A tryptophan sits partway along one helix of the flagellar protein FliJ from Sphaerotilaceae, offering a broad aromatic face for a partner to lean against. FliJ is the target here, and the partner is a helical minibinder of 64 residues. All the structures and outcomes below come from computed predictions, not from measurements.

Target sequence: MSDASMQRNLARLVELQQLTVERQQAELASQQQLCQRVRKTVEKLESLSAQASLSGTQTPGLAQNNAAYKQAMLAWADQQRQELARREAELAQTREAVMAAARREESLQLLLQRTGDRVRTAEARREQKQQDEIASQSQLGGLGAFSSSGWGRDA

Starting binder: MSEAERLAARVSRELERILRSDDVPLEPSVREVIRYMRAAGAPGGETMKEFLEVIRDWVDIRRR

Computed backbone of the complex, before any changes:
Amino acid sequence: MSDASMQRNLARLVELQQLTVERQQAELASQQQLCQRVRKTVEKLESLSAQASLSGTQTPGLAQNNAAYKQAMLAWADQQRQELARREAELAQTREAVMAAARREESLQLLLQRTGDRVRTAEARREQKQQDEIASQSQLGGLGAFSSSGWGRDA
Amino acid sequence: MSEAERLAARVSRELERILRSDDVPLEPSVREVIRYMRAAGAPGGETMKEFLEVIRDWVDIRRR
Repeated sequence: MSDASMQRNLARLVELQQLTVERQQAELASQQQLCQRVRKTVEKLESLSAQASLSGTQTPGLAQNNAAYKQAMLAWADQQRQELARREAELAQTREAVMAAARREESLQLLLQRTGDRVRTAEARREQKQQDEIASQSQLGGLGAFSSSGWGRDA
Repeated sequence: MSEAERLAARVSRELERILRSDDVPLEPSVREVIRYMRAAGAPGGETMKEFLEVIRDWVDIRRR
């Protein structure tokens, strides 16, 4: 495989890897938002439970069922804490995946840069050689071939 | 009817809509909490509004 062909392939792989990183970063952000929402739910359920203890006053049905109401809120909050723990573990896994994908992109970009440098160096060498051939042909056609007049120039 | 009572009635109707909905399965304990909140008349419209927000957000999270 030529260096120029490798350069094109690496450029494509970099583009695909960039899309992968972007997709995983969006997933990470979505999971972070869900974790914050679940955490807020826990905090609000606990706050509502505390309010029930303090404000059980003038509402007849509420006063009789205040303990049951408080316990239901705390039970629900405990369920949400368990869900939060699961989602935080998933978030940590996604964060690691994003970091790994970003490292892969960086490696591909480095390879692309090195391959691009080789292509540019090879092009510069070809252009210098071609320019030297053109200068030599001009001398041969006008000057270089002249210096040995017996070399088959005599028609 | 006071502004707080109007809010509580509105929230109670939304909670009933959630109880009837088949969009997201509600655990029996969650159903009991919602029924308690509606029956008890909840400690004021602001607390009922907070509770409705909590339930709506919880349902939205589970729908995903």

That tryptophan is the target's W76. In the starting model it meets V30 and V33 from the binder's second helix, and F51, I55 and W58 from its third. Elsewhere, the binder's D57 and D60 form salt bridges with target R37. Each trial makes a few replacements in the working design, meaning the best binder so far, and is judged against it.

## Trial 1: A42V and R62Q

After A42V and R62Q, the binder is predicted to hold the target more loosely than the starting design does. Neither A42, in a binder loop, nor R62, in its third helix, has a steady target contact to lose. The variant cannot be placed reliably on FliJ, so the contacts leave this result unexplained.

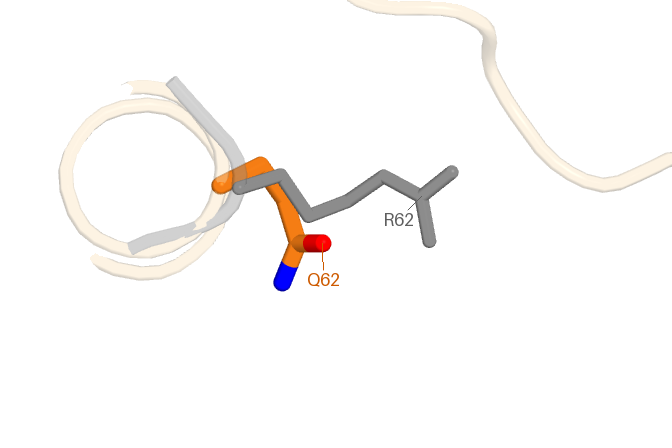
R62Q, with the old side chain in gray and the new in orange; target residues, blue in these close-ups, are too distant to appear here. Dashes in these pictures mark polar contacts in a single prediction; the text goes by what most predictions agree on, which may be fewer bonds.

## Trial 2: A40Y and W58H

With A40Y and W58H, the binder is expected to bind more strongly than the starting design. On its second helix, A40 only grazes target L62, whereas the much longer tyrosine rests against target N65. On its third, the smaller H58 keeps the contact with target W76 but gives up Q80.

The binder also gains contacts from E27 to target Q79 and from S29 to target A75 and W76. Broader coverage may explain the gain, though neither replacement can be credited alone. Both enter the working design.

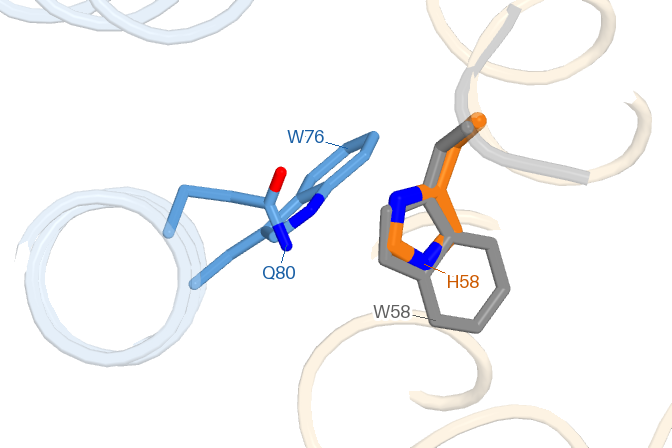
W58H beside target W76 and Q80.

## Trial 3: S29F, E32Q and D57N

With S29F, E32Q and D57N, the predicted interaction is severely undermined. In the working design, binder S29 hydrogen-bonds to target Q79, E32 lies against target A72, and D57 pairs with target R37. The variant has no dependable bound model. A bulky ring at 29 or the lost charge at 57 could be responsible, and the working design stays as it is.

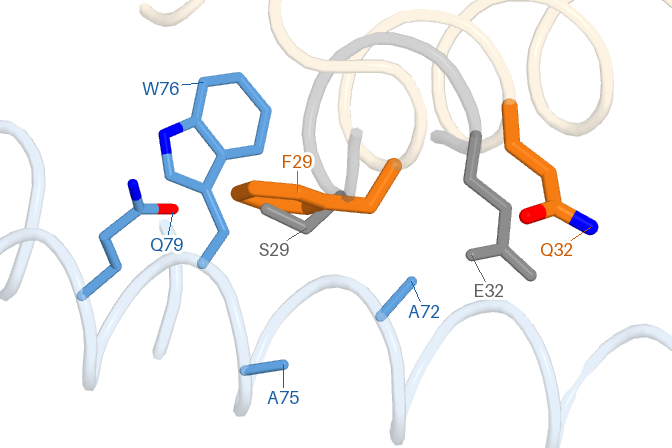
S29F and E32Q with target A72, A75, W76 and Q79.

## Trial 4: V33I and H58W

The V33I and H58W variant is assessed next, and it is computed to bind far less strongly than the working design. Binder V33 touches target A72, M73 and W76, and binder H58 also meets W76. Both replacements add bulk near that ring, but one adds just a carbon and the other restores the starting residue. With no trustworthy placement of the variant, the size of the drop is unexplained.

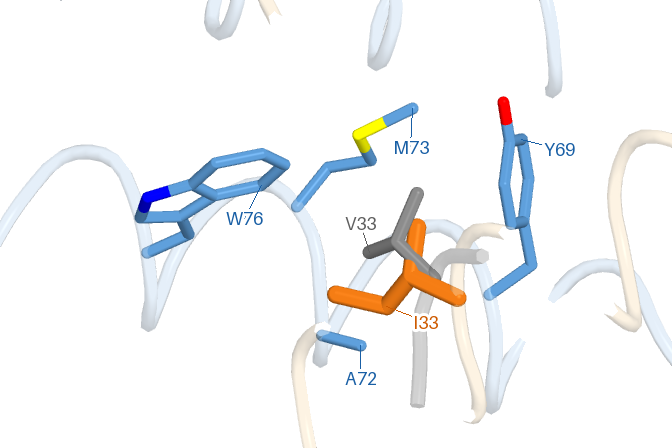
V33I among target Y69, A72, M73 and W76.

## Trial 5: P43F and D57L

Predicted affinity after P43F and D57L stands below that of the working design. The binder's loop residue P43 normally rests on target Y69, while its D57 pairs with target R37. Leucine cannot make that salt bridge, which is a plausible cost. The variant's position is uncertain, however, and the loop replacement may contribute too.

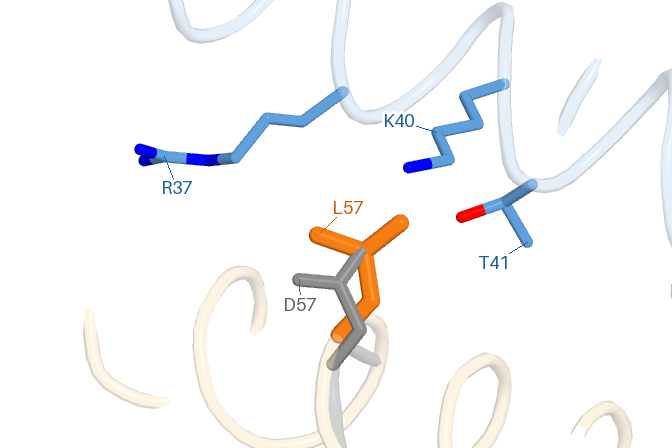
D57L near target R37, K40 and T41.

## Trial 6: M37Y and D60A

After M37Y and D60A, the modelled grip on the target is much looser than the working design's. Binder M37, which only brushes target Y69, becomes a rigid aromatic, and binder D60 loses the carboxylate that pairs with target R37. Crowding or the missing charge could hurt, but no reliable complex emerges to distinguish them.

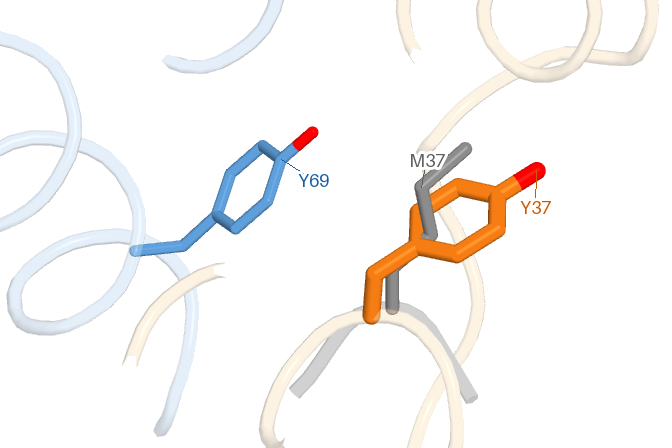
M37Y next to target Y69.

## Trial 7: E27L, P43V and I55K

The binder carrying E27L, P43V and I55K is predicted to bind far more weakly than the working design. The original residues touch target Q79, Y69 and W76, respectively, and where their replacements settle is unclear. Lysine at 55 is a reasonable suspect, since it brings a charge into a hydrophobic cluster, but this trial does not isolate it.

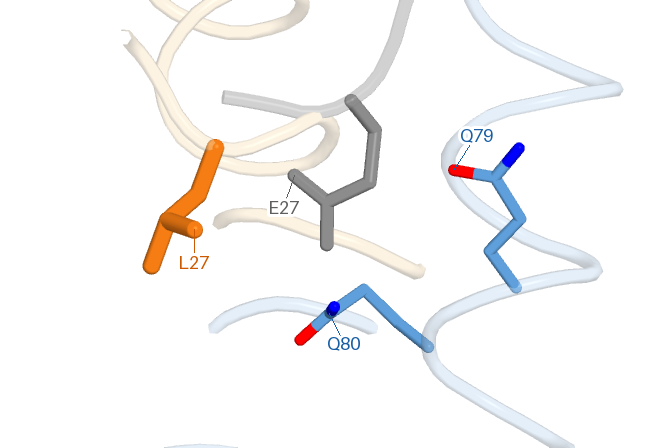
E27L near target Q79 and Q80, with the variant laid onto the earlier design's pose.

## Trial 8: S29V, M37F and Y40L

Together, S29V, M37F and Y40L sharply weaken the computed interaction. All lie along the binder's second helix. Valine lacks the hydroxyl of S29, a residue that hydrogen-bonds to target Q79. Phenylalanine puts a stiff ring near target Y69, and leucine removes the ring that meets target N65. Any of these might matter, as the variant has no convincing bound arrangement to inspect.

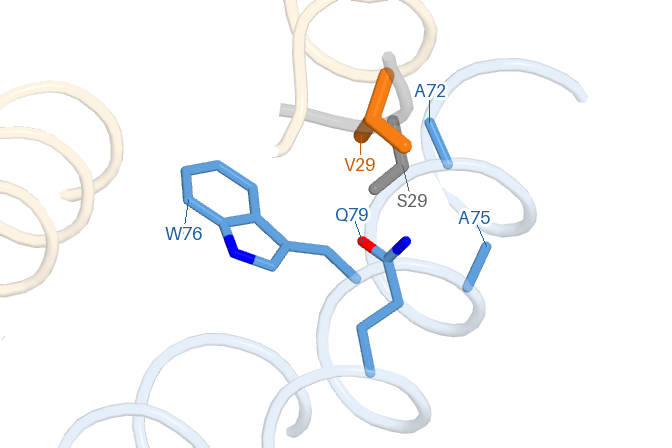
S29V with target A72, A75, W76 and Q79.

## Trial 9: E27D, E32N and V33L

For the E27D, E32N and V33L variant, predicted binding is less strong than for the working design. Binder L33 keeps the valine's contacts and adds target Y69. However, the shorter D27 hardly reaches target Q79, N32 loses steady contact with target A72, and the unchanged S29 slips off target A75 and W76. The losses around the start of the second helix seem to outweigh the leucine's extra reach.

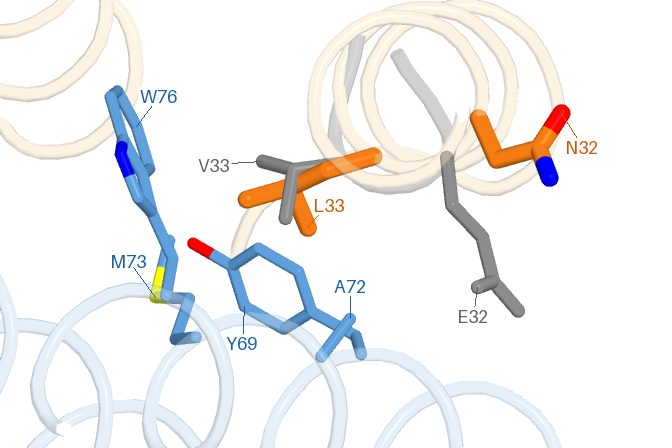
V33L and E32N facing target Y69, A72, M73 and W76.

## Trial 10: E27K, V30P and I61N

Expected affinity after E27K, V30P and I61N falls far below the working design's. The binder's charge reverses beside target Q79, proline displaces a valine touching target W76, and polar asparagine replaces an isoleucine lying against target R37 and V38. Disturbed hydrophobic packing is one possible cause, though the model cannot place this variant with confidence.

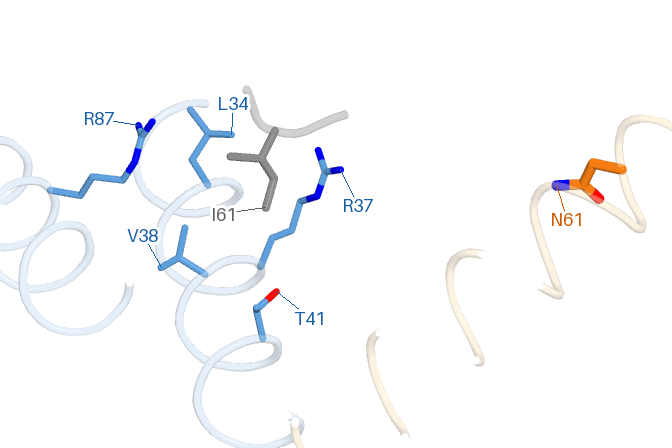
I61N near target L34, R37, V38, T41 and R87, with the variant overlaid on the earlier design's pose.

## Trial 11: E27P, S29P and V33I

After E27P, S29P and V33I, the binder is predicted to hold on far more loosely than the working design. These positions normally cover the target helix from A72 to Q79. Two closely spaced prolines could restrict how the binder's loop enters its second helix. That remains a guess without a dependable complex, and no single replacement can be blamed.

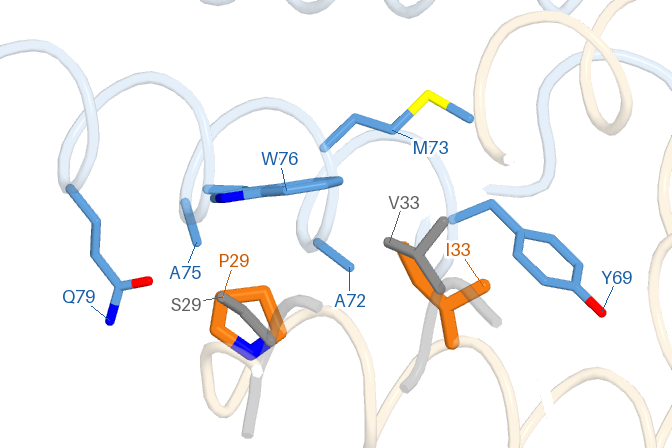
S29P and V33I alongside target Y69, A72, M73, A75, W76 and Q79.

## Trial 12: M37L and H58W

With M37L and H58W, the binder is computed to bind about as strongly as the working design. Binder L37 sits against target Y69, which methionine only skims, and binder F51 now reaches that tyrosine too. Binder W58 touches target Q80 as well as W76. The added contacts bring no clear benefit, so neither replacement is kept. They do suggest that tryptophan at 58 is not enough by itself to explain trial 4.

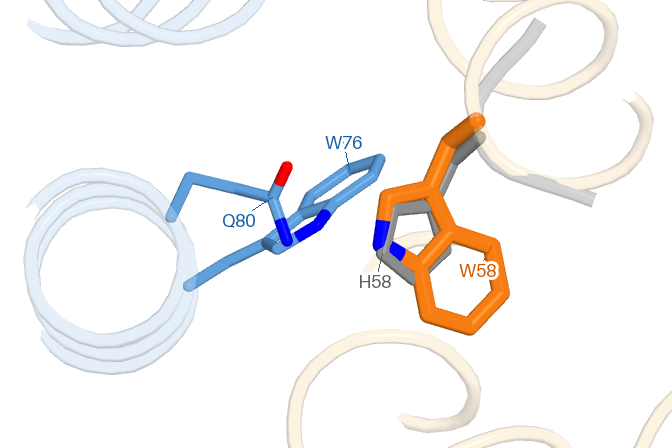
H58W beside target W76 and Q80.

## Trial 13: Y36I, D60Y and I61E

With Y36I, D60Y and I61E, the modelled interaction is badly undermined. The binder loses the ring that lies across target A68 and Y69, an acid paired with target R37, and a hydrophobic side chain against target R37 and V38. The new glutamate at 61 apparently does not compensate, although no reliable structure shows where it goes.

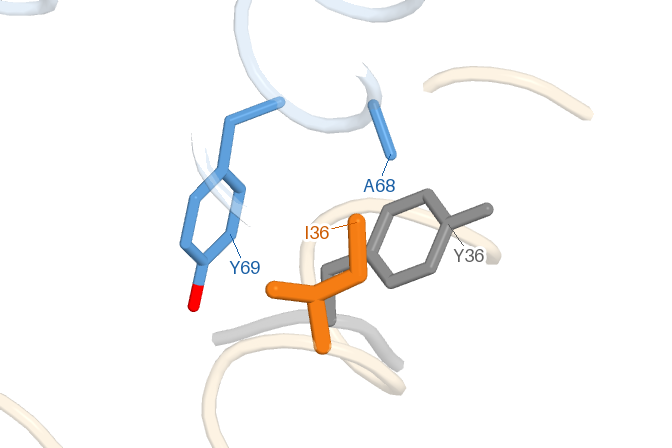
Y36I near target A68 and Y69, with the variant superimposed on the earlier design's pose.

## Trial 14: V30M and E46Q

Assessed for binding, the V30M and E46Q variant is predicted to be weaker than the working design. Binder M30 still touches target W76. On the binder's third helix, E46 has no steady partner, whereas Q46 meets target L48 and hydrogen-bonds to target Q51. Binder R64 also no longer sits near the like charge of target R37. These changes look favorable, so the contacts do not explain the decline.

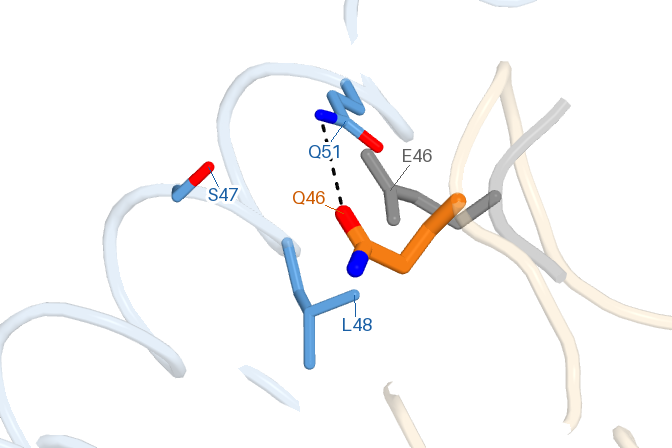
E46Q with target S47, L48 and Q51.

## Trial 15: S29P, V33I and M37L

Computed affinity after S29P, V33I and M37L stands above that of the working design, which dates from trial 2. Binder P29 gives up the hydrogen bond to target Q79 but lays its ring against A72, A75, W76 and Q79. Proline is often comfortable in a helix's first turn. Binder I33 extends the valine's contacts to target Y69, which binder F51 also gains, while L37 only grazes it.

All three replacements are carried forward. Trial 11 shares S29P and V33I, so the contrast points to harm from E27P, help from M37L, or both.

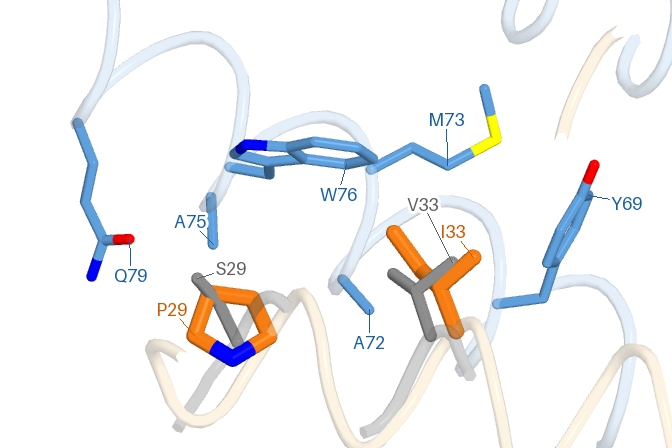
S29P and V33I against target Y69, A72, M73, A75, W76 and Q79.

## Trial 16: V30L, E32N and E50W

After V30L, E32N and E50W, the expected hold is looser than the new working design's. Binder L30 stays on target W76, and N32 loses a faint contact with target A72. Binder W50 spreads over target T41, K44, L45 and L48, but forfeits the glutamate's salt bridge to K44.

The whole binder shifts. Its E27, Y36 and T47 gain contacts, but its I55 leaves target W76, and its D60 and I61 leave target R37. Accommodating the large ring may cost more than it returns.

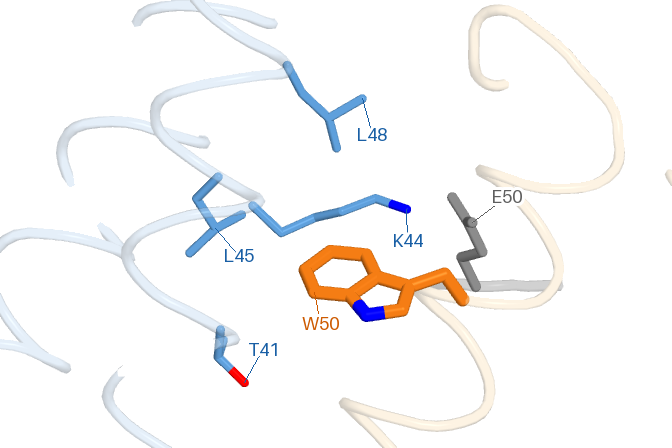
E50W with target T41, K44, L45 and L48, with the old binder laid onto the new pose.

## Trial 17: E27S, E46K and E50R

The binder with E27S, E46K and E50R is predicted to bind much more weakly than the working design. There, binder E27 touches target Q79, E46 touches target L48, and E50 pairs with target K44. Arginine at 50 would put like charges together, so repulsion is a plausible contributor, though the variant's placement is too uncertain to confirm it.

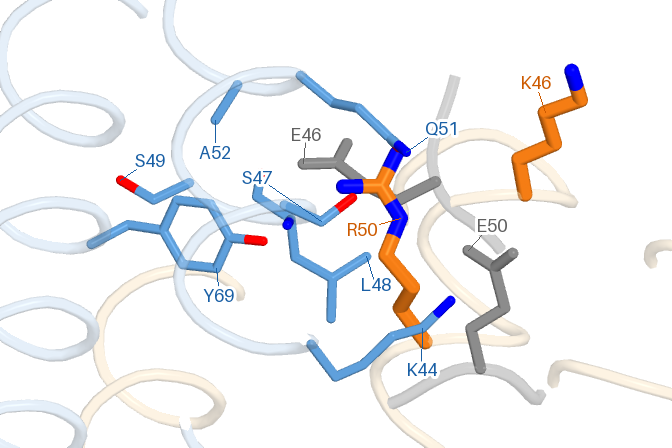
E50R and E46K near target residues including K44, L48 and Q51, with the variant laid onto the earlier design's pose.

## Trial 18: A42V, P43A and D57E

With A42V, P43A and D57E, the predicted interaction is reinforced. In the binder's loop, A42 has no steady contact, but V42 nestles against target A52, S53 and L54. Position 43 trades proline's contact with target Y69 for a light touch on S53 and S55. Binder Y36 and Y40 both gain target L54, Y36 also gains A68, and binder E57 preserves the salt bridge with target R37.

A42V is also part of the weaker variant in trial 1, so context seems to matter. Removing the neighboring proline may free the loop to position the valine. All three replacements are kept.

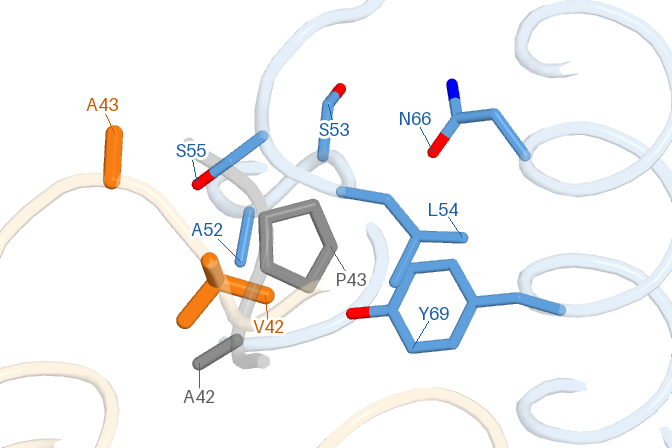
A42V and P43A with target A52, S53, L54, S55, N66 and Y69.

## The resulting design

The binder from trial 18 is the best overall, with predicted binding far stronger than the starting design's. It carries S29P, V33I, M37L, A40Y, A42V, P43A, D57E and W58H.

Final binder: MSEAERLAARVSRELERILRSDDVPLEPPVREIIRYLRAYGVAGGETMKEFLEVIREHVDIRRR

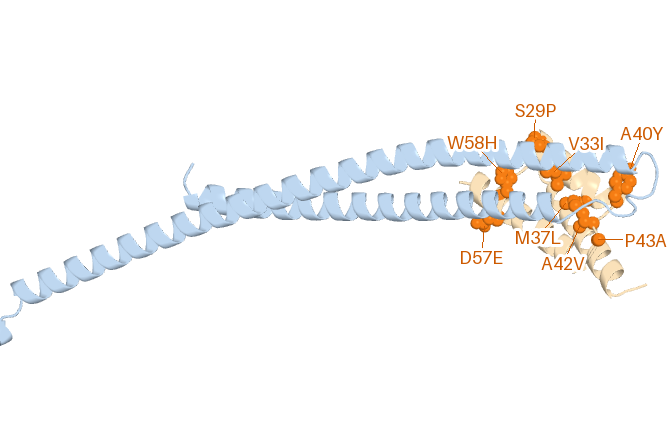
The final complex, with the target in pale blue, the binder in pale orange and side chains that differ from the start as orange spheres.

## What FliJ wants from a binder

The predictions favor a compact, mostly hydrophobic cluster around target W76, supplied by binder P29, V30, I33, I55 and H58. Tryptophan can also serve at 58 in some combinations. Binder F51 and V54 extend this surface toward target L45, L48, Y69 and M73, and a hydrophobic I61 covers target V38.

They also favor engaging the target's loop from A52 to S55. Binder tyrosines at 36 and 40 span target L54 and N65, valine at 42 fits against the loop with alanine beside it, and binder G41 makes a backbone hydrogen bond with target S55. The target's positive charges are best met with acids: binder E50 for K44, and E57 and D60 for R37.

Variants fare worse when they remove those acids, put polar or charged side chains at binder 55 or 61, place aromatics at 29 or 37, or replace E27. Every replacement comes with others, so these are patterns across combinations. Overall, the predictions favor extending the interface while keeping the hydrophobic cluster and salt bridges intact.